# An antibody Fv against IP08861p: review of a mutation series

The binder covered a mostly helical surface of IP08861p, a protein from the melanogaster group of fruit flies. Lysines and arginines made this surface strongly basic, but hydrophobic side chains lay among them, and a short loop containing a glycine and a cysteine adjoined the helices. All structures and changes in binding described here came from computation, not from experiment.

Target sequence: MSMEIRIKCREMLATALKSGNMPPGCGDPDDMAAKLEDAIYGDLNGCKVKYKNRIRSRLANLRDPKNPELRQKFLLGQITPEELSKMTPEEMASDDMKQMRQKYVQDSINAAQMAKVQGTKTDQFKCERCDKRNCSQLHIRDGDEPIITFVICDECGNRWKS

Starting Fv: VH: QVQLVQSGAEVKKPGASVKVSCKASGYIFLKTWMNWVRQAPGQGLEWMGEIMVAFGFTYYDEKFQGRVTMTRDTSISTAYMELSRLRSDDTAVYYCAREDTSEETSLAYWGQGTTVTVSS VL: DIQMTQSPSFLSASVGDRVTITCRASQSVQDYVAWYQQKPEKAPKRLIYKASNLDSGVPSRFSGSGSGTEFTLTISSLQPEDFATYYCQQDFSFPDTFGQGTKLEIK

Predicted structure:
Amino acid sequence: MSMEIRIKCREMLATALKSGNMPPGCGDPDDMAAKLEDAIYGDLNGCKVKYKNRIRSRLANLRDPKNPELRQKFLLGQITPEELSKMTPEEMASDDMKQMRQKYVQDSINAAQMAKVQGTKTDQFKCERCDKRNCSQLHIRDGDEPIITFVICDECGNRWKS
Amino acid sequence: QVQLVQSGAEVKKPGASVKVSCKASGYIFLKTWMNWVRQAPGQGLEWMGEIMVAFGFTYYDEKFQGRVTMTRDTSISTAYMELSRLRSDDTAVYYCAREDTSEETSLAYWGQGTTVTVSS
Amino acid sequence: DIQMTQSPSFLSASVGDRVTITCRASQSVQDYVAWYQQKPEKAPKRLIYKASNLDSGVPSRFSGSGSGTEFTLTISSLQPEDFATYYCQQDFSFPDTFGQGTKLEIK
Repeated sequence: MSMEIRIKCREMLATALKSGNMPPGCGDPDDMAAKLEDAIYGDLNGCKVKYKNRIRSRLANLRDPKNPELRQKFLLGQITPEELSKMTPEEMASDDMKQMRQKYVQDSINAAQMAKVQGTKTDQFKCERCDKRNCSQLHIRDGDEPIITFVICDECGNRWKS
Repeated sequence: QVQLVQSGAEVKKPGASVKVSCKASGYIFLKTWMNWVRQAPGQGLEWMGEIMVAFGFTYYDEKFQGRVTMTRDTSISTAYMELSRLRSDDTAVYYCAREDTSEETSLAYWGQGTTVTVSS
Repeated sequence: DIQMTQSPSFLSASVGDRVTITCRASQSVQDYVAWYQQKPEKAPKRLIYKASNLDSGVPSRFSGSGSGTEFTLTISSLQPEDFATYYCQQDFSFPDTFGQGTKLEIK
């Protein structure tokens, strides 16, 4: 991996860090971009394909106007370069997006209970509240998101997601 | 289905520039890298460089650094390769090729090729 | 740059023969090797990716193997439509590099 390519990647990461309001007391975005690139390179230096895709991922997430919190936490040092370099998409997601997904899940459970929606009987799960294996499972698809499986204990009404 | 459709053949004089287009369809253009590969008559394949479609980051082989410019227009799902200060040994077929995004693999889909002839 | 060296450069074989083409990398590329078939005046077509994975729609007579520095493409029973030039490619390290090609003639 030539140093010229790494310098270009650092410049793009720095631009991404400057893509919104700079929080008071934040670090130098050029220095922090260099440290982030160093962490990515150190983890993936043997594989061009993994390196370039990790750079693309971090550019996309740091520039996301719907998730400014990630960029701000990094700039304030609340997320280290080593941590950010390895985070999964779920770990990088905004707290608002995580809360919206949880609210949707809870609203779906509540609507199913009010409408008495029947799931498929199963003994694959043991209820942690009553220790019985008399459960029903319900698969919910939210657009293009992964299928979420809800489990409801038919004995005590306990519910959880699997 | 994935399709990459390139612009038509070009005849250029030494010292001129050429800009080849590659229009993509059937996949998410922004989530890919577009590669450019050329092949001189009777020769093998030569990788020229690639562009990160989402953000326009480019990486060129040293042989073309300073003469090649790769760009894209995301509004029409089109990638471009421009080669300047053309020489007779730049006569080749120029291909765009998409890297398969799901498996971090090599060049799964290729354009039909654009013949560029450089002669005085 | 990582050099990819193919052997043989030319190969002549009969329909039904088992054909093996070898590609050697100048340093380890792990399994980041692909194989392409190119017929005259056509774009290359990928056959194998990540050393051993057969692309969709490619006949099962094609197979790939290897890791590190040595890789092979095998055609188990050569067919008349397999007349082409074959290239290996590494994309483990910048820049991407191709082997010089193996021209397969069917007799």

Binder residues are marked HC for the heavy chain or LC for the light chain, and are numbered sequentially along each chain rather than by an antibody scheme.

In the starting design, HC Glu50 and HC Glu99 formed salt bridges with target Lys52, while HC Trp33 rested against the same lysine. In CDR-H2, HC Met52 and HC Phe55 covered the target helix from Arg56 to Arg63, and HC Phe57 and HC Tyr59 met the helix near the target's N-terminus. LC Tyr32 and LC Phe92 lay over the target stretch from Gly46 to Val49. LC Phe94 touched target Ile5 and Lys48, and LC Asp96 paired with that lysine's charge. Each round was compared with the incumbent, the best design up to that point.

## Round 1: HC F57W + LC F94Q

Predicted binding was greatly reduced by HC F57W + LC F94Q, and the starting design remained the incumbent. HC Phe57 had lain against target Lys8, Cys9 and Met12, and LC Phe94, in CDR-L3, against target Ile5 and Lys48. The variant could not be placed reliably on the target, so there were no new contacts to inspect. The larger ring may have crowded the helix, or the polar glutamine may have been a poor substitute for an aromatic surface. This round could not separate the two.

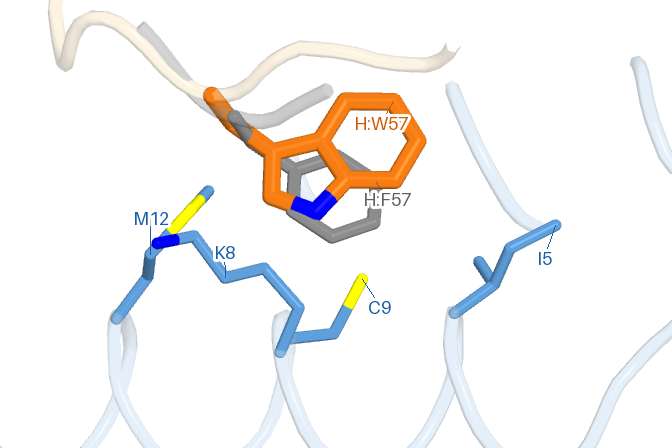
HC F57W beside target Ile5, Lys8, Cys9 and Met12, with the old side chain in gray, the new one in orange and the target's residues in blue. Throughout, dashed lines are the polar contacts of just the one model drawn; the text counts only contacts that most of the models share.

## Round 2: LC S93D

LC S93D was expected to enhance affinity and was carried forward. The serine, in CDR-L3, had only grazed target Lys48, whereas the aspartate made a hydrogen bond to the backbone of target Met1. A carboxylate reaches farther than a serine hydroxyl and is a good acceptor, so the new bond plausibly explained the gain. Met1 begins the sequence shown, however, and its surroundings could differ in a longer protein.

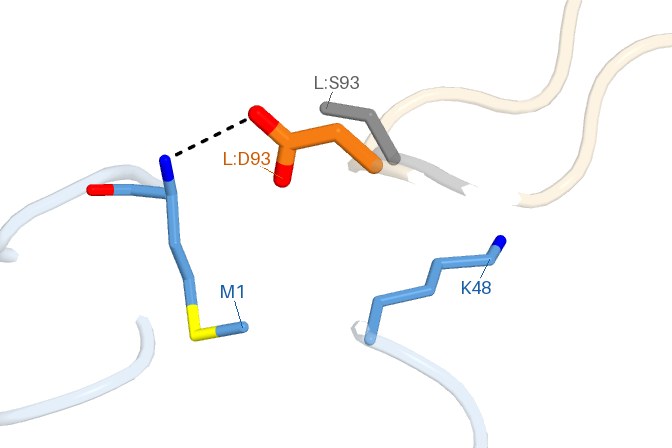
LC S93D with target Met1 and Lys48.

## Round 3: LC Y32T

The CDR-L1 mutation LC Y32T was computed to be unfavorable and was dropped. In the incumbent, the tyrosine leaned on target Cys47. Threonine lost that contact and only brushed target Val49. Its short, branched side chain was probably unable to span the distance that the ring had covered.

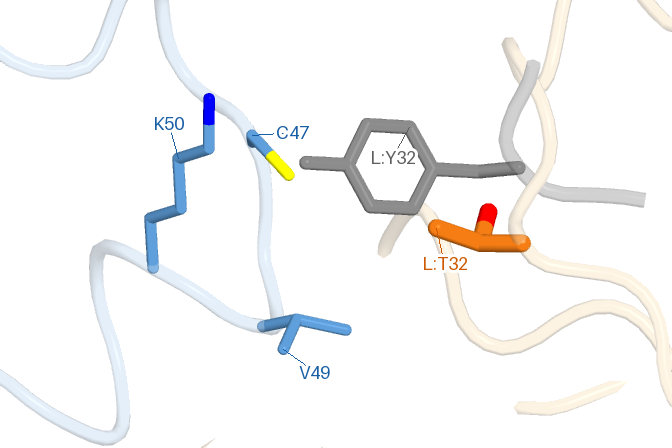
LC Y32T near target Cys47, Val49 and Lys50.

## Round 4: LC F92W

With LC F92W, the Fv was less likely to bind, by the model, so phenylalanine stayed. This CDR-L3 residue had covered target Gly46 and Cys47 while its backbone hydrogen-bonded to the backbone of target Lys48. Tryptophan kept the bond and the Cys47 contact but lost Gly46. Elsewhere, a salt bridge between HC Glu50 and target Lys48 disappeared. Glycine lets a ring approach the main chain closely, and the bulkier indole may have fitted that spot less well.

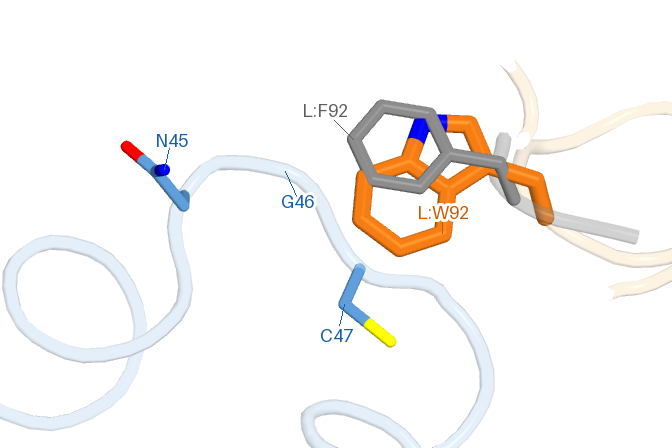
LC F92W alongside target Asn45, Gly46 and Cys47.

## Round 5: HC W33Q

HC W33Q, in CDR-H1, was expected to reduce affinity and was not kept. Tryptophan had packed against target Lys52, but glutamine made only glancing contact with target Lys52 and Arg56. The binder also shifted, bringing LC Asp93 against target Met1 and taking HC Met52 off target Leu59. An aromatic face can support both the hydrocarbon stem and the charge of a lysine, and the loss of that support was a likely cause.

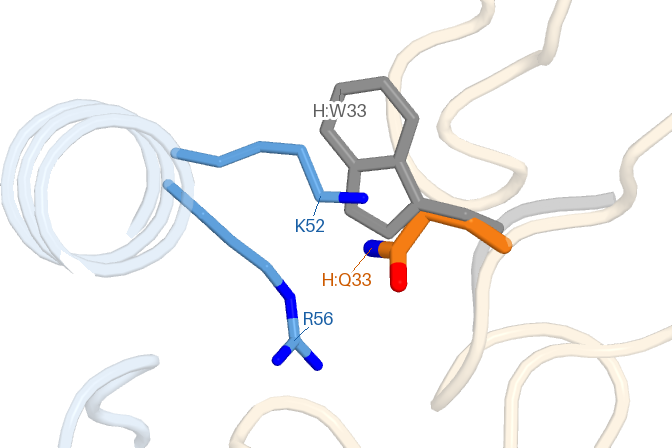
HC W33Q with target Lys52 and Arg56, the old binder overlaid on the new pose.

## Round 6: HC F55M + LC F92M

The pair HC F55M + LC F92M was computed to be unfavorable, leaving the incumbent in place. HC Phe55 had contacted target Met12, Leu59 and Arg63, and methionine gave up Leu59. LC Met92 retained the backbone bond to target Lys48 and the packing against Cys47, but lost Gly46. The binding orientation moved, and HC Trp33 picked up target Arg56. Flexible methionines may have covered these surfaces less well than flat rings, although neither mutation could be blamed individually.

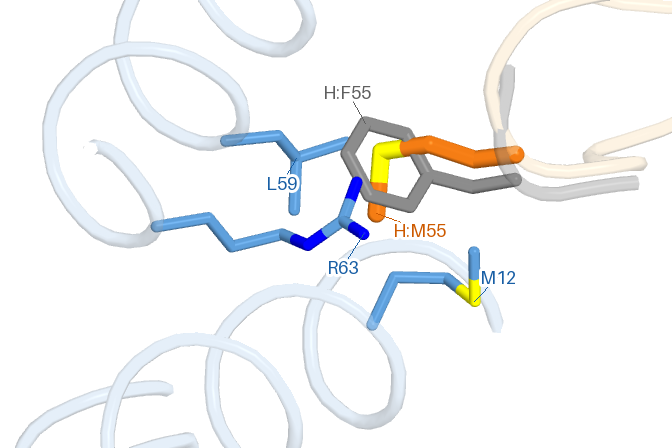
HC F55M with target Met12, Leu59 and Arg63, the old binder superimposed on the new pose.

## Round 7: HC E104M

Predicted binding was reduced with HC E104M, and the glutamate was retained. This CDR-H3 residue had sat at the fringe of target Val49, Lys50 and Asn53, while methionine found no lasting contact. Such light contacts explained little by themselves. The acid may have contributed a longer-range attraction to the basic surface, which a neutral side chain could not supply.

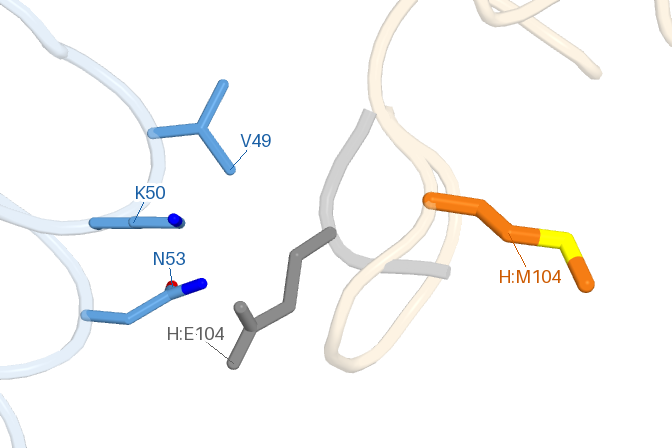
HC E104M near target Val49, Lys50 and Asn53.

## Round 8: LC F94L

LC F94L made the Fv far less likely to bind, by the model, and was rejected. In the incumbent, the phenylalanine nestled among target Met1, Ile5, Lys48 and Lys52. With leucine, no dependable binding arrangement emerged. Hydrophobicity alone therefore seemed insufficient, and the site probably needed the breadth of an aromatic ring. This also suggested that LC F94Q could have accounted for round 1, leaving the effect of HC F57W unknown.

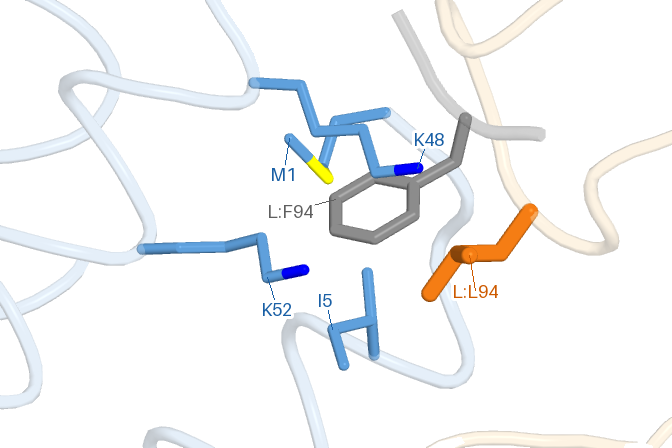
LC F94L with target Met1, Ile5, Lys48 and Lys52.

## Round 9: LC F94W

Predicted binding was improved by LC F94W, which joined LC S93D in the incumbent. Tryptophan preserved the contacts with target Met1, Ile5, Lys48 and Lys52 and also reached target Tyr51. The larger ring apparently filled more of the space between the target's helices. A preference for a broad aromatic side chain fitted the leucine and glutamine variants as well.

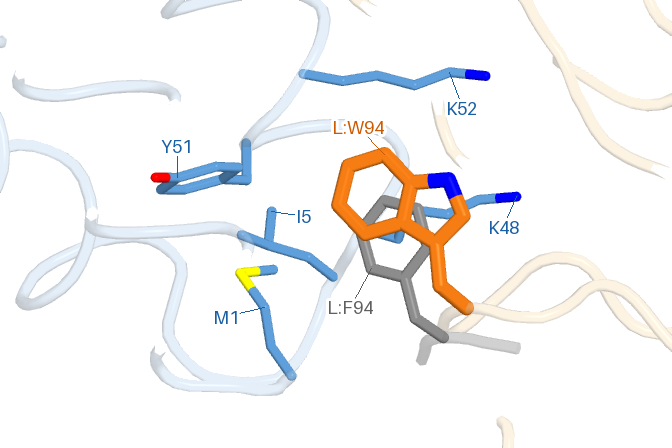
LC F94W with target Met1, Ile5, Lys48, Tyr51 and Lys52.

## Round 10: HC W33F

HC W33F left predicted binding essentially unchanged, and the incumbent stood. Phenylalanine lay against target Lys52, as tryptophan had, and also met target Arg56. The added contact brought no net gain, perhaps because the ring was smaller. Set beside the glutamine variant, this suggested that aromatic character mattered more here than ring size.

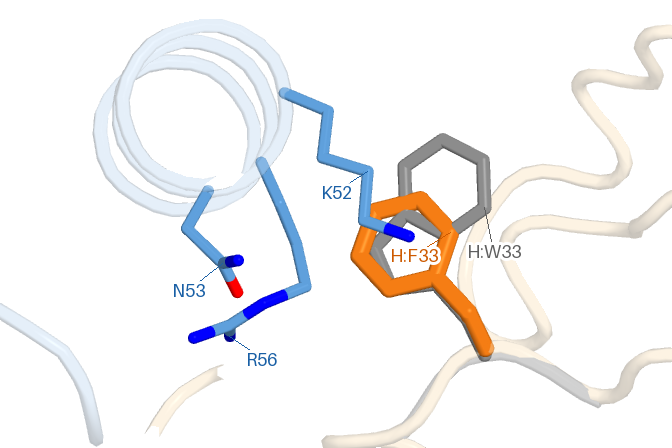
HC W33F beside target Lys52, Asn53 and Arg56.

## Round 11: HC E99D

In CDR-H3, HC E99D was expected to reduce affinity and was set aside. Both glutamate and aspartate formed the salt bridge with target Lys52, so the contacts did not explain the difference. Aspartate is shorter by a methylene group and may have reached the lysine with poorer geometry.

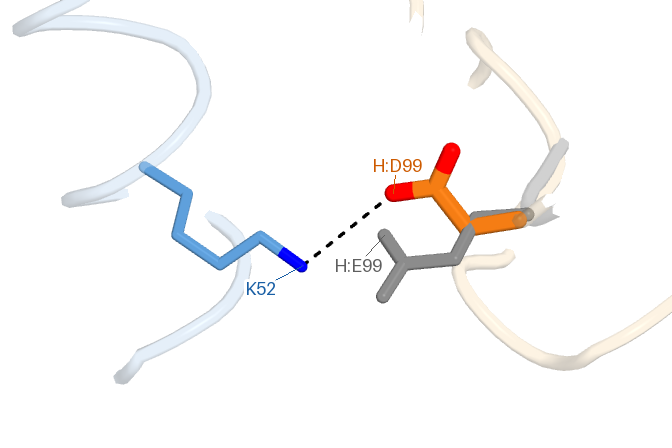
HC E99D and target Lys52, with the old binder overlaid on the new pose.

## Round 12: LC D91N + LC F92H

Together, LC D91N + LC F92H were computed to be unfavorable, and neither was carried forward. LC Asp91 had pressed against target Val49, whereas asparagine only skimmed target Lys48 and Val49. LC His92 held the backbone bond to target Lys48 but no longer covered Gly46 or Cys47. The cost could have come from weaker packing, from removing a negative charge near the target's lysines, or from both.

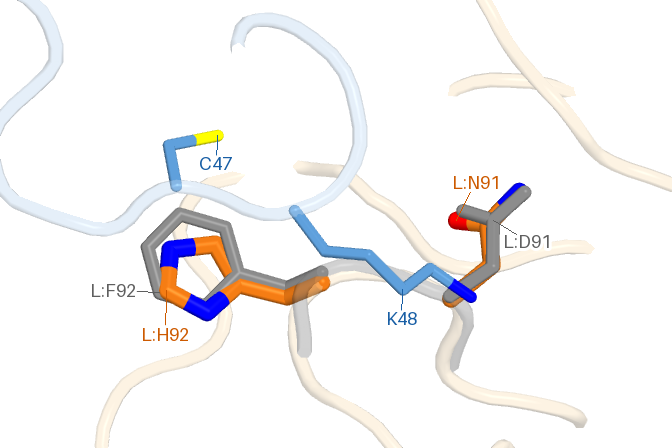
LC D91N + LC F92H with target Cys47 and Lys48, the old binder superimposed on the new pose.

## Round 13: HC W33F + HC E103T

The variant with HC W33F + HC E103T was more likely to bind, by the model, and became the incumbent. HC Phe33 again added target Arg56 to the contact with Lys52. In CDR-H3, HC Glu103 had lightly touched target Val49, Lys50 and Asn53, and threonine made no persistent contact. The salt bridge from HC Glu50 to target Lys48 was lost, which suggested that it was dispensable.

Because HC W33F alone had been neutral in the same background, the gain pointed to HC E103T, either by itself or in concert with the phenylalanine. The contacts offered no clear reason, though an effect on the loop's conformation was possible.

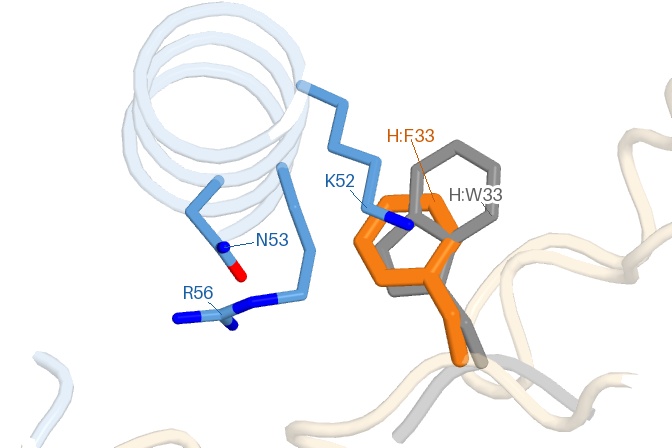
HC W33F with target Lys52, Asn53 and Arg56.

## Round 14: LC Q30R

LC Q30R was computed to be about neutral and was not adopted. The glutamine, in CDR-L1, had made no stable contact with the target. Arginine brought a positive charge close to target Lys50, while HC Glu104 gained a hydrogen bond to target Asn53. The repulsion and the new bond may have offset each other, or both may have been too peripheral to matter.

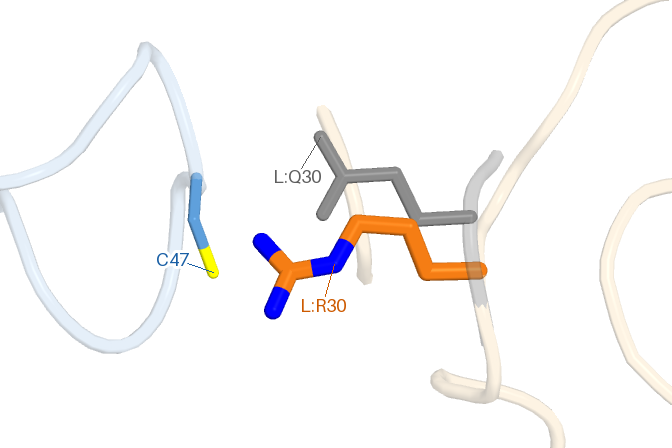
LC Q30R shown with target Cys47.

## The resulting design: HC W33F + HC E103T + LC S93D + LC F94W

The best design overall was the incumbent from round 13. Its predicted binding was greatly improved over the start, and its interface was modelled with confidence.

Final Fv: VH: QVQLVQSGAEVKKPGASVKVSCKASGYIFLKTFMNWVRQAPGQGLEWMGEIMVAFGFTYYDEKFQGRVTMTRDTSISTAYMELSRLRSDDTAVYYCAREDTSTETSLAYWGQGTTVTVSS VL: DIQMTQSPSFLSASVGDRVTITCRASQSVQDYVAWYQQKPEKAPKRLIYKASNLDSGVPSRFSGSGSGTEFTLTISSLQPEDFATYYCQQDFDWPDTFGQGTKLEIK

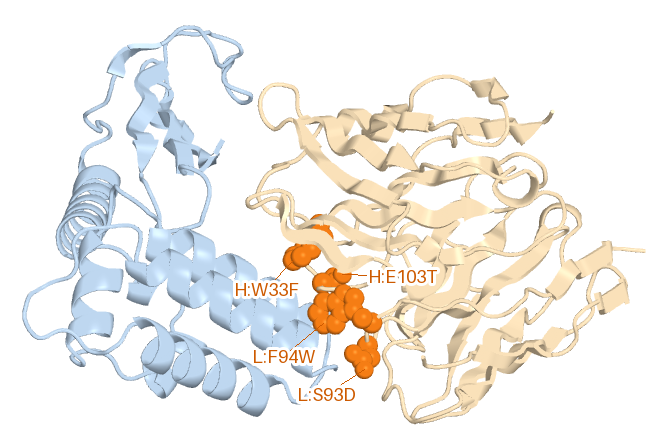
The whole final complex, with the target in pale blue, the binder in pale orange and the side chains that differ from the start as orange spheres.

## What this target wants from a binder

The predictions favored aromatic rings and acids arranged around target Lys48 and Lys52. LC position 94 was especially sensitive, with tryptophan preferred to phenylalanine and leucine far behind. HC position 33 accepted either phenylalanine or tryptophan. HC Glu50 and HC Glu99 paired with target Lys52, and LC Asp96 with target Lys48. Of these acids only HC Glu99 was varied, and the longer side chain was preferred.

Around target Cys47, the model favored LC Tyr32 and LC Phe92. Every replacement of the latter lost target Gly46, but so did the final design, so that contact was unlikely to be the whole explanation. Aspartate suited LC position 93, where it reached the target backbone. The hydrophobic residues of CDR-H2 covered the neighboring helices, and HC Lys31 met target Arg56 and the backbone of Asp144, although none of these binder residues was varied alone.

The predictions argued against trading interface rings for polar or aliphatic side chains, and against assuming that a larger ring always fits better. They also gave no blanket rule for acids at the rim of this basic surface: glutamate was favored over methionine at HC position 104, while threonine was favored over glutamate at HC position 103 when paired with HC Phe33.